The target was a LytTR family transcriptional regulator DNA-binding domain-containing protein from Paenibacillus.

Target sequence: MKLYVTKDPKNMGELITIDIHDVLYIENSERTVILHTSDGEYYPLLPTLSTFEHHMKQFDFHRLDRTNLVNMNKIKKFDEDRSLVFFQEQETKNGKYGTVSSNSKRVVKRKLKGHNKGGE

Starting antibody Fv, numbered sequentially along each chain: VH: QVQLVQSGAEVKKPGASVKVSCKASGYTFTDYDLHWVRQAPGQGLEWVGWISGYDGTTFYAQKFRGRVTMTRDTSISTAYMELSRLRSDDTAVYYCARLIFFFVPDDVDDYPWGRGTLVTVSS VL: QAVLTQPPSVSGAPGQRVTISCTGSSSNFENSNILHWYQQLPGTAPKLLIYEVNKRPSGVPDRFSGSKSGTSASLAITGLQAEDEADYYCQSVEQRSREIVFGGGTQLTVL

Computed backbone of the complex, before any changes:
Amino acid sequence: MKLYVTKDPKNMGELITIDIHDVLYIENSERTVILHTSDGEYYPLLPTLSTFEHHMKQFDFHRLDRTNLVNMNKIKKFDEDRSLVFFQEQETKNGKYGTVSSNSKRVVKRKLKGHNKGGE
Amino acid sequence: QVQLVQSGAEVKKPGASVKVSCKASGYTFTDYDLHWVRQAPGQGLEWVGWISGYDGTTFYAQKFRGRVTMTRDTSISTAYMELSRLRSDDTAVYYCARLIFFFVPDDVDDYPWGRGTLVTVSS
Amino acid sequence: QAVLTQPPSVSGAPGQRVTISCTGSSSNFENSNILHWYQQLPGTAPKLLIYEVNKRPSGVPDRFSGSKSGTSASLAITGLQAEDEADYYCQSVEQRSREIVFGGGTQLTVL
């Protein structure tokens, strides 16, 4: 599934498409929905996080915090003490991360256990 | 088979309101947005707005803000458009449709239009 | 606000090629892949004919094709048939307002 997006928070500039499978997480920041990829940030024409949550369930996106909808297939590391998920094995200075509520920690642990096949 | 079935023709006086219905079948109503588009006799297509089948979020063209209200009833897979303070230039066929707007479709065979509802505004 | 300009009418004989242009008032508006074409046969609702500039839905003959160059898009119909006599609309989005915009429509007459 591909999405219509711009690189501008006000939807100015070139309208392009991105593949949902390249999206790490989707957040709502100051009334703006933002798609985060390894290549940068994109702004969809679809205006609400709740509508994204509904459509993206089929691609294993989960709401891990009030403002974040995370692609569970992209999680590489979970820091339980900081309540953060990372999309790279090694943290970098400018690396992207998602926040995890207390109620969502079990879902993250279950997903990562399935990735490793044999548990931890 | 995907279908959008609209309510019948209406005749209204200026200043009245009209409420047009659009019943969806053959797909999960809550998975899609429905758009309303009108066409005055002998004229082109004019977009009115959309409503989310999932949560009822609406977005209206600026021309209609303050006069249009869109609602839905998920229990009967039906969307509604109500236009108030009718004028003679609101005389048009009103269509409901699924439109390509937010997502790039993988297959577009299921972007139906209703047959339209003629609303005539005359004194 | 964004306006999509189409010629009011075009005509052609059976078997000929015709084109219908769609030109936007803003370069950002015209440079997007949100450009679709609808066919409206007399007395019927519009039907999606071409999407994303040049893609055909299932059941649309390959004699219908779309293209875009710079700020203008074009619908081409080859091997013109009597059944092609209809109104044709382009559609895009005004990105800043997030409003759907239709062109004014083009009446195709098959002579």

All structures and binding effects here are model predictions, and experiments might show otherwise.

The first mutant combined heavy F103V, light I34F and light R96K. Heavy F103, in CDR-H3, had lain against target M1, L3, L46, H55 and M56. Light I34 had met target Y4 and L15, and light R96 had grazed target K10 and N11. The takeaway was that predicted binding held steady, so the starting design remained the incumbent. Valine reached only target M1 and L3, light F34 kept both partners, and lysine made no lasting contact. Losses and gains may have offset each other.

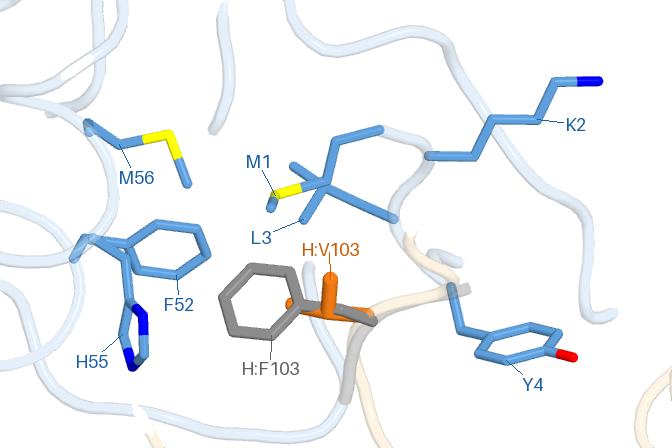
Heavy F103V, with the old side chain gray, the new one orange, and target residues including M1, L3, H55 and M56 blue. Each close-up shows one of several predicted models, with close polar atoms joined by dashes; the description keeps to bonds found in a majority of the models.

Heavy F101Y was paired with light Q95S. Heavy F101 had skimmed target Y4 and L45, while light Q95, in CDR-L3, had hydrogen-bonded to the target N11 and G13 backbones and touched N11 and L15. The pair made predicted binding stronger and was carried forward. Tyrosine settled against target L45, serine kept the G13 bond and L15 contact, and light N31 and R96 gained bonds to target E14 and N11, respectively. The shorter serine may have let neighboring residues approach.

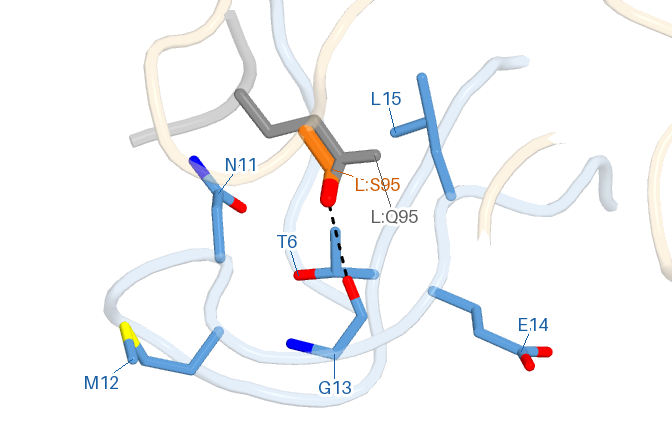
Light Q95S beside target N11, G13, E14 and L15.

Light I34V and V93I altered two neighbors of target L15, the first also touching target Y4. Engineered into the incumbent, they tightened modelled binding and were kept. Valine retained both partners, isoleucine spanned target Y4, L15 and L45, and light N28 gained a bond to the target G13 backbone. Shifting bulk from CDR-L1 to CDR-L3 probably filled this hydrophobic patch better.

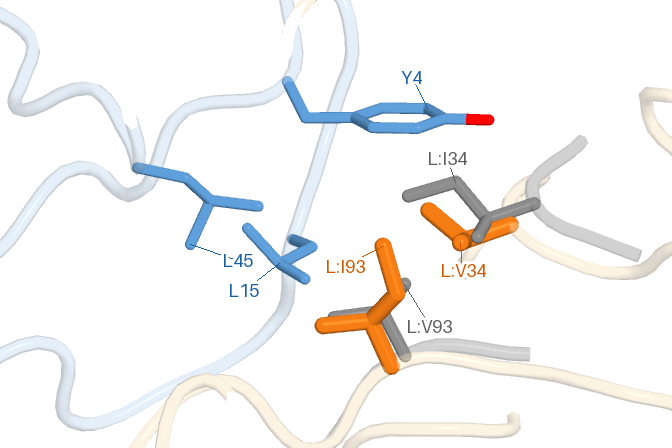
Light V93I and I34V with target Y4, L15 and L45.

Heavy F103W came with light S32Y. The phenylalanine had nestled among target M1, L3, L46, F52, H55 and M56, and the serine had bonded to the target L15 backbone. Following these changes, the mutant was expected to bind about as tightly as the incumbent, which stayed. Tryptophan found no additional partners, tyrosine made no stable contact, and light N28 lost its hold on target G13 and E14.

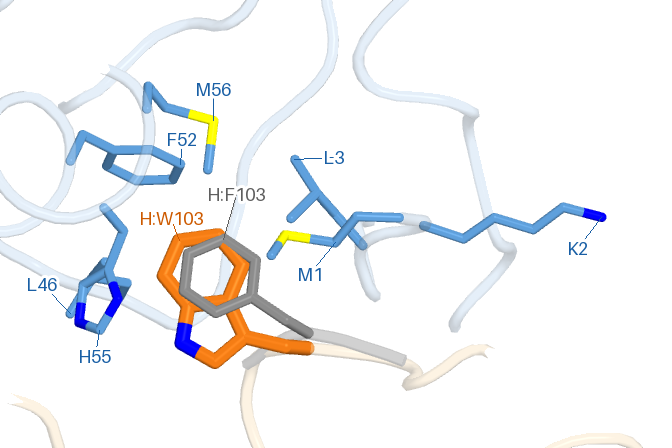
Heavy F103W among target M1, L3, L46, F52, H55 and M56.

Heavy I100L and F102S both fell in CDR-H3. The isoleucine had leaned on target Y4, while the phenylalanine had covered target L45, L46 and P47 and bonded backbone to backbone with Y4. With these changes, the binder was predicted to engage much as before, and neither was adopted. Leucine only brushed target Y4, but serine preserved the backbone bond and L46 contact, suggesting that the ring was dispensable.

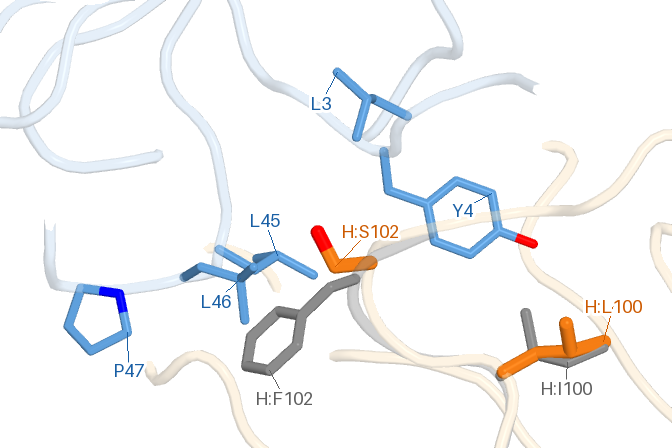
Heavy F102S and I100L near target Y4, L45, L46 and P47.

Light N28D and L35F changed CDR-L1. The asparagine had touched target G13 and E14 and bonded to the G13 backbone, whereas the leucine had no consistent partner. When assessed, the modelled mutant performed like the incumbent and was set aside. Aspartate, lacking a side-chain hydrogen-bond donor, merely rested against target G13, and phenylalanine found no partner. The lost bond apparently mattered little.

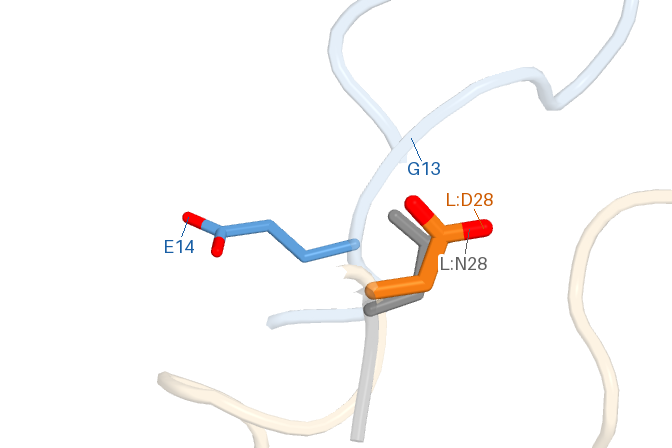
Light N28D beside target G13 and E14.

Heavy Y101F and F102A replaced adjacent rings that had both touched target L45, the second also reaching L46 and P47. The computed takeaway was steady binding, leaving the incumbent in place. Heavy F101 met target L45 and L46, while alanine kept the Y4 backbone bond and L46 contact. Heavy W50 also reached target L46, perhaps compensating for the missing ring.

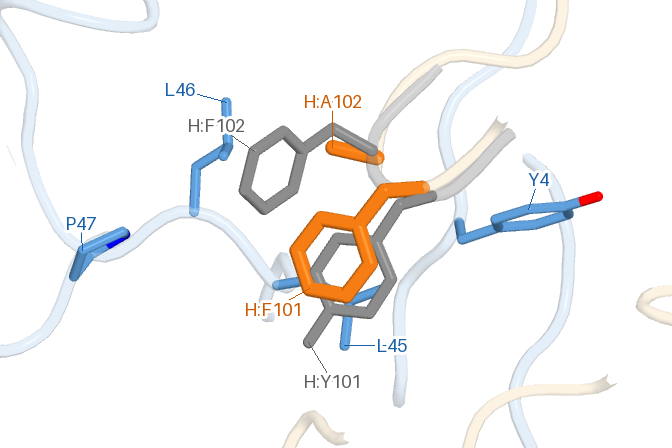
Heavy F102A and Y101F with target Y4, L45, L46 and P47.

Light N31P accompanied light R98W. The asparagine had grazed target E14, and the arginine had lain along target L45, bonding to its backbone. These changes made predicted binding weaker and were dropped. Proline touched target E14, and tryptophan stayed against L45 but bonded to the N11 backbone instead. Light N28 lost its contacts, and light K55 came near the like-charged target K2. A loop distorted by proline, charge repulsion or the lost arginine bond could each have contributed.

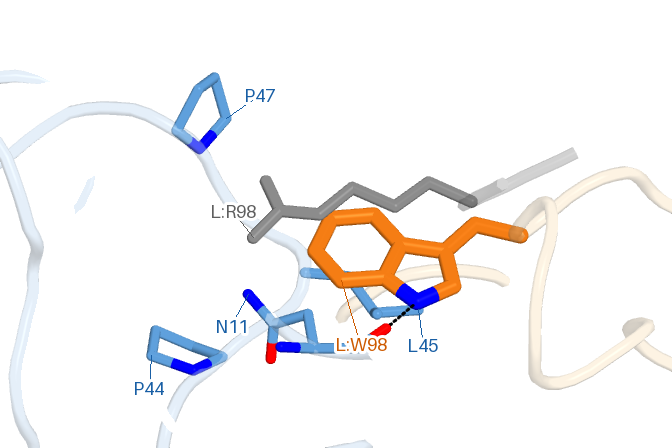
Light R98W near target N11, P44, L45 and P47.

Heavy Y101D joined light N28K and I93L. The tyrosine had contacted target L45, the asparagine G13 and E14, and the isoleucine Y4, L15 and L45. Built into the incumbent, the trio loosened computed binding and was discarded. Aspartate only skimmed target Y4, lysine touched just G13, and leucine lost Y4, as did heavy I100. A charge beside this hydrophobic patch was a plausible cost, though it was never tested alone.

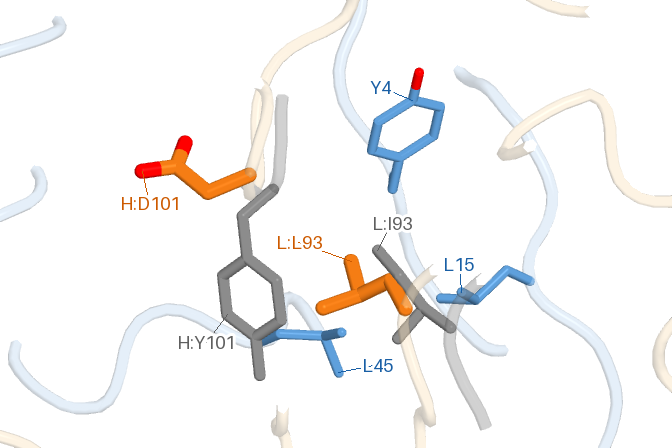
Light I93L and heavy Y101D with target Y4, L15 and L45.

Heavy D33F and F102A were combined with light R96S. The aspartate, in CDR-H1, had lacked a stable partner, heavy F102 had covered target L45 through P47, and the arginine had touched target M12. Following these changes, the mutant was predicted to bind more tightly and became the incumbent. Heavy F33 lay against target L46, T51 and H55, alanine kept the Y4 backbone bond, and serine bonded backbone to backbone with N11. Heavy F103 also reached target I20. Since heavy F102A had appeared earlier without a gain, the new ring's burial of target surface was a likely contributor, though inseparable from the other changes.

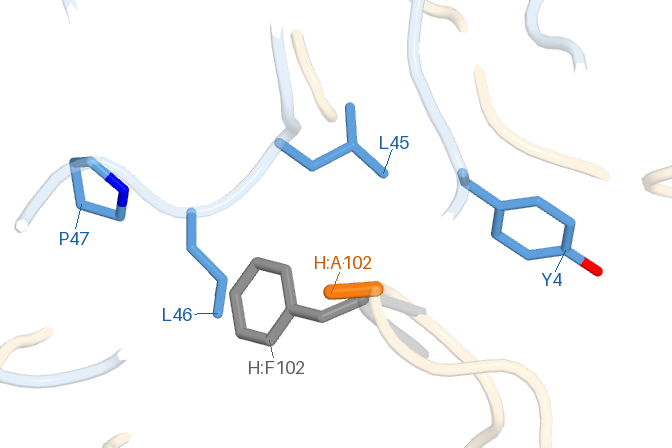
Heavy F102A beside target Y4, L45, L46 and P47.

Light N28K and N33E put charges in CDR-L1. Light N28 had held target G13 and E14, while light N33 had brushed target Y4 and L15. So modified, the binder was expected to engage as before, and the incumbent stood. Lysine kept both neighbors without the G13 hydrogen bond, and glutamate formed a salt bridge with target K2. The cost of shedding water may have offset that attraction.

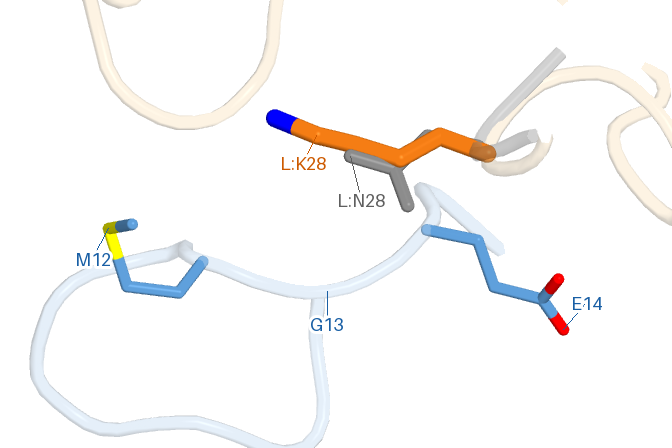
Light N28K near target M12, G13 and E14.

Heavy A102G was tried with light N28D. The alanine had touched target L46 and bonded to Y4, and the asparagine had bonded to G13. On assessment, predicted binding roughly matched the incumbent's, and neither change was kept. Aspartate lost its hydrogen bond. Glycine gave up target L46 but retained the Y4 bond, again suggesting that this position worked mainly through its backbone.

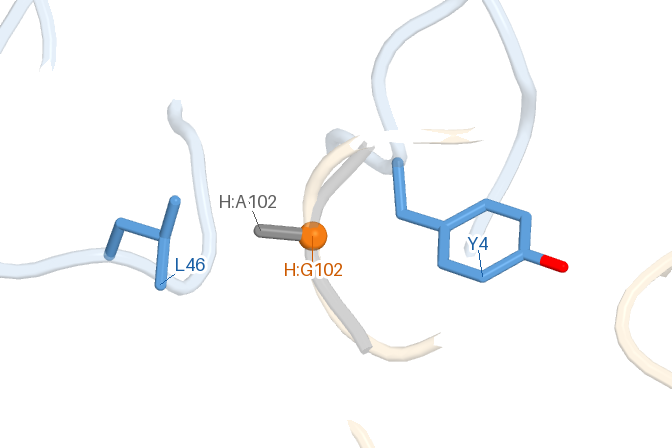
Heavy A102G with target Y4 and L46.

Heavy D31Y and light H36M replaced polar residues, the aspartate having bonded to target H54 and H55, and the histidine to target Y4. The takeaway was little movement in modelled binding, so the incumbent remained. Tyrosine rested on target H54 and methionine on Y4, their nonpolar contact perhaps making up for the lost hydrogen bonds.

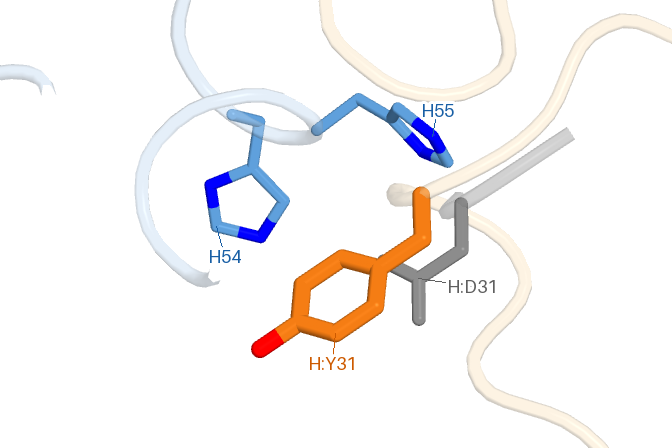
Heavy D31Y beside target H54 and H55.

Light N28Y came with light I93V. The asparagine had engaged target G13 and E14, and the isoleucine Y4, L15 and L45. The pair made no clear difference to predicted binding and was not retained. Tyrosine added target M12 but lost the G13 bond, while valine fell short of Y4, possibly an even trade.

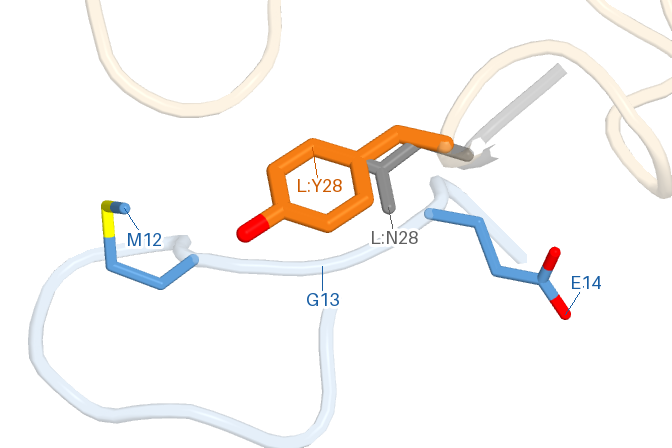
Light N28Y near target M12, G13 and E14.

Heavy Y101F and light S95Q restored two starting residues. The tyrosine had rested on target L45, and the serine had touched L15 and bonded to the N11 and G13 backbones. Introduced into the incumbent, the reversions loosened predicted binding and were rejected. Phenylalanine shifted to target L46, glutamine reached T6 but lost the N11 bond, and light R98 lost its bond to target L45. Since heavy Y101F had been tolerated in another pairing, the longer glutamine seemed the likelier cause.

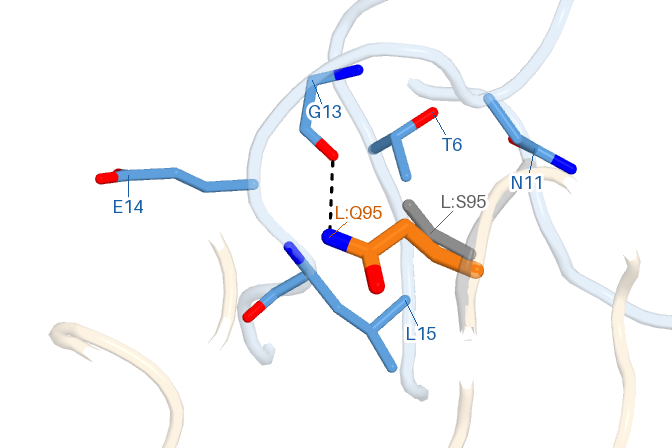
Light S95Q among target T6, N11, G13, E14 and L15.

The best design overall carried heavy D33F, F101Y and F102A with light I34V, V93I, Q95S and R96S. It was predicted to bind far better than the start, with a confidently modelled interface.

Final sequence: VH: QVQLVQSGAEVKKPGASVKVSCKASGYTFTDYFLHWVRQAPGQGLEWVGWISGYDGTTFYAQKFRGRVTMTRDTSISTAYMELSRLRSDDTAVYYCARLIYAFVPDDVDDYPWGRGTLVTVSS VL: QAVLTQPPSVSGAPGQRVTISCTGSSSNFENSNVLHWYQQLPGTAPKLLIYEVNKRPSGVPDRFSGSKSGTSASLAITGLQAEDEADYYCQSIESSSREIVFGGGTQLTVL

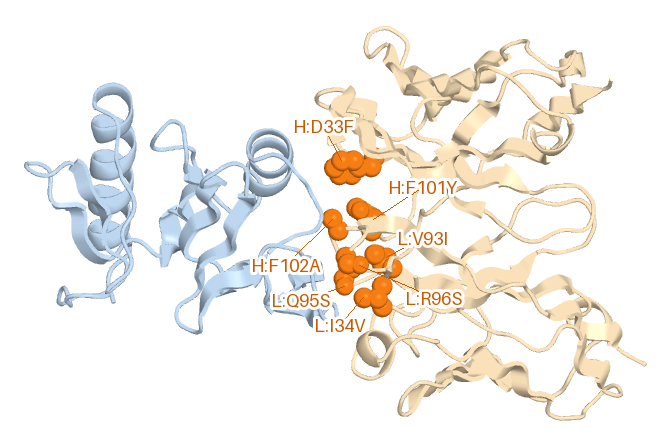
The whole final complex, with the target pale blue, the binder pale orange, and side chains that differ from the start as orange spheres.

Against this target, the predictions favored a CDR-H3 that paired its backbone with target Y4 and K2 through heavy positions 102 and 104, with a small residue sufficient at 102. Around it, they favored hydrophobic cover: heavy F33 over target L46, T51 and H55, an aromatic at heavy 101 by target L45, and light V34 and I93 against target Y4 and L15. Heavy F103 made broad contact, although mutants carrying valine or tryptophan there fared similarly. Along target N11 to G13, the preferred design had small serines at light 95 and 96 bonding to the backbone, while varying light 28 brought no predicted gain.

The combinations to avoid, by these predictions, were aspartate at heavy 101 with light K28 and L93, proline at light 31 with light W98, and glutamine at light 95 with heavy F101. Because the changes always came in groups, these preferences were firmer for the combinations than for any single residue.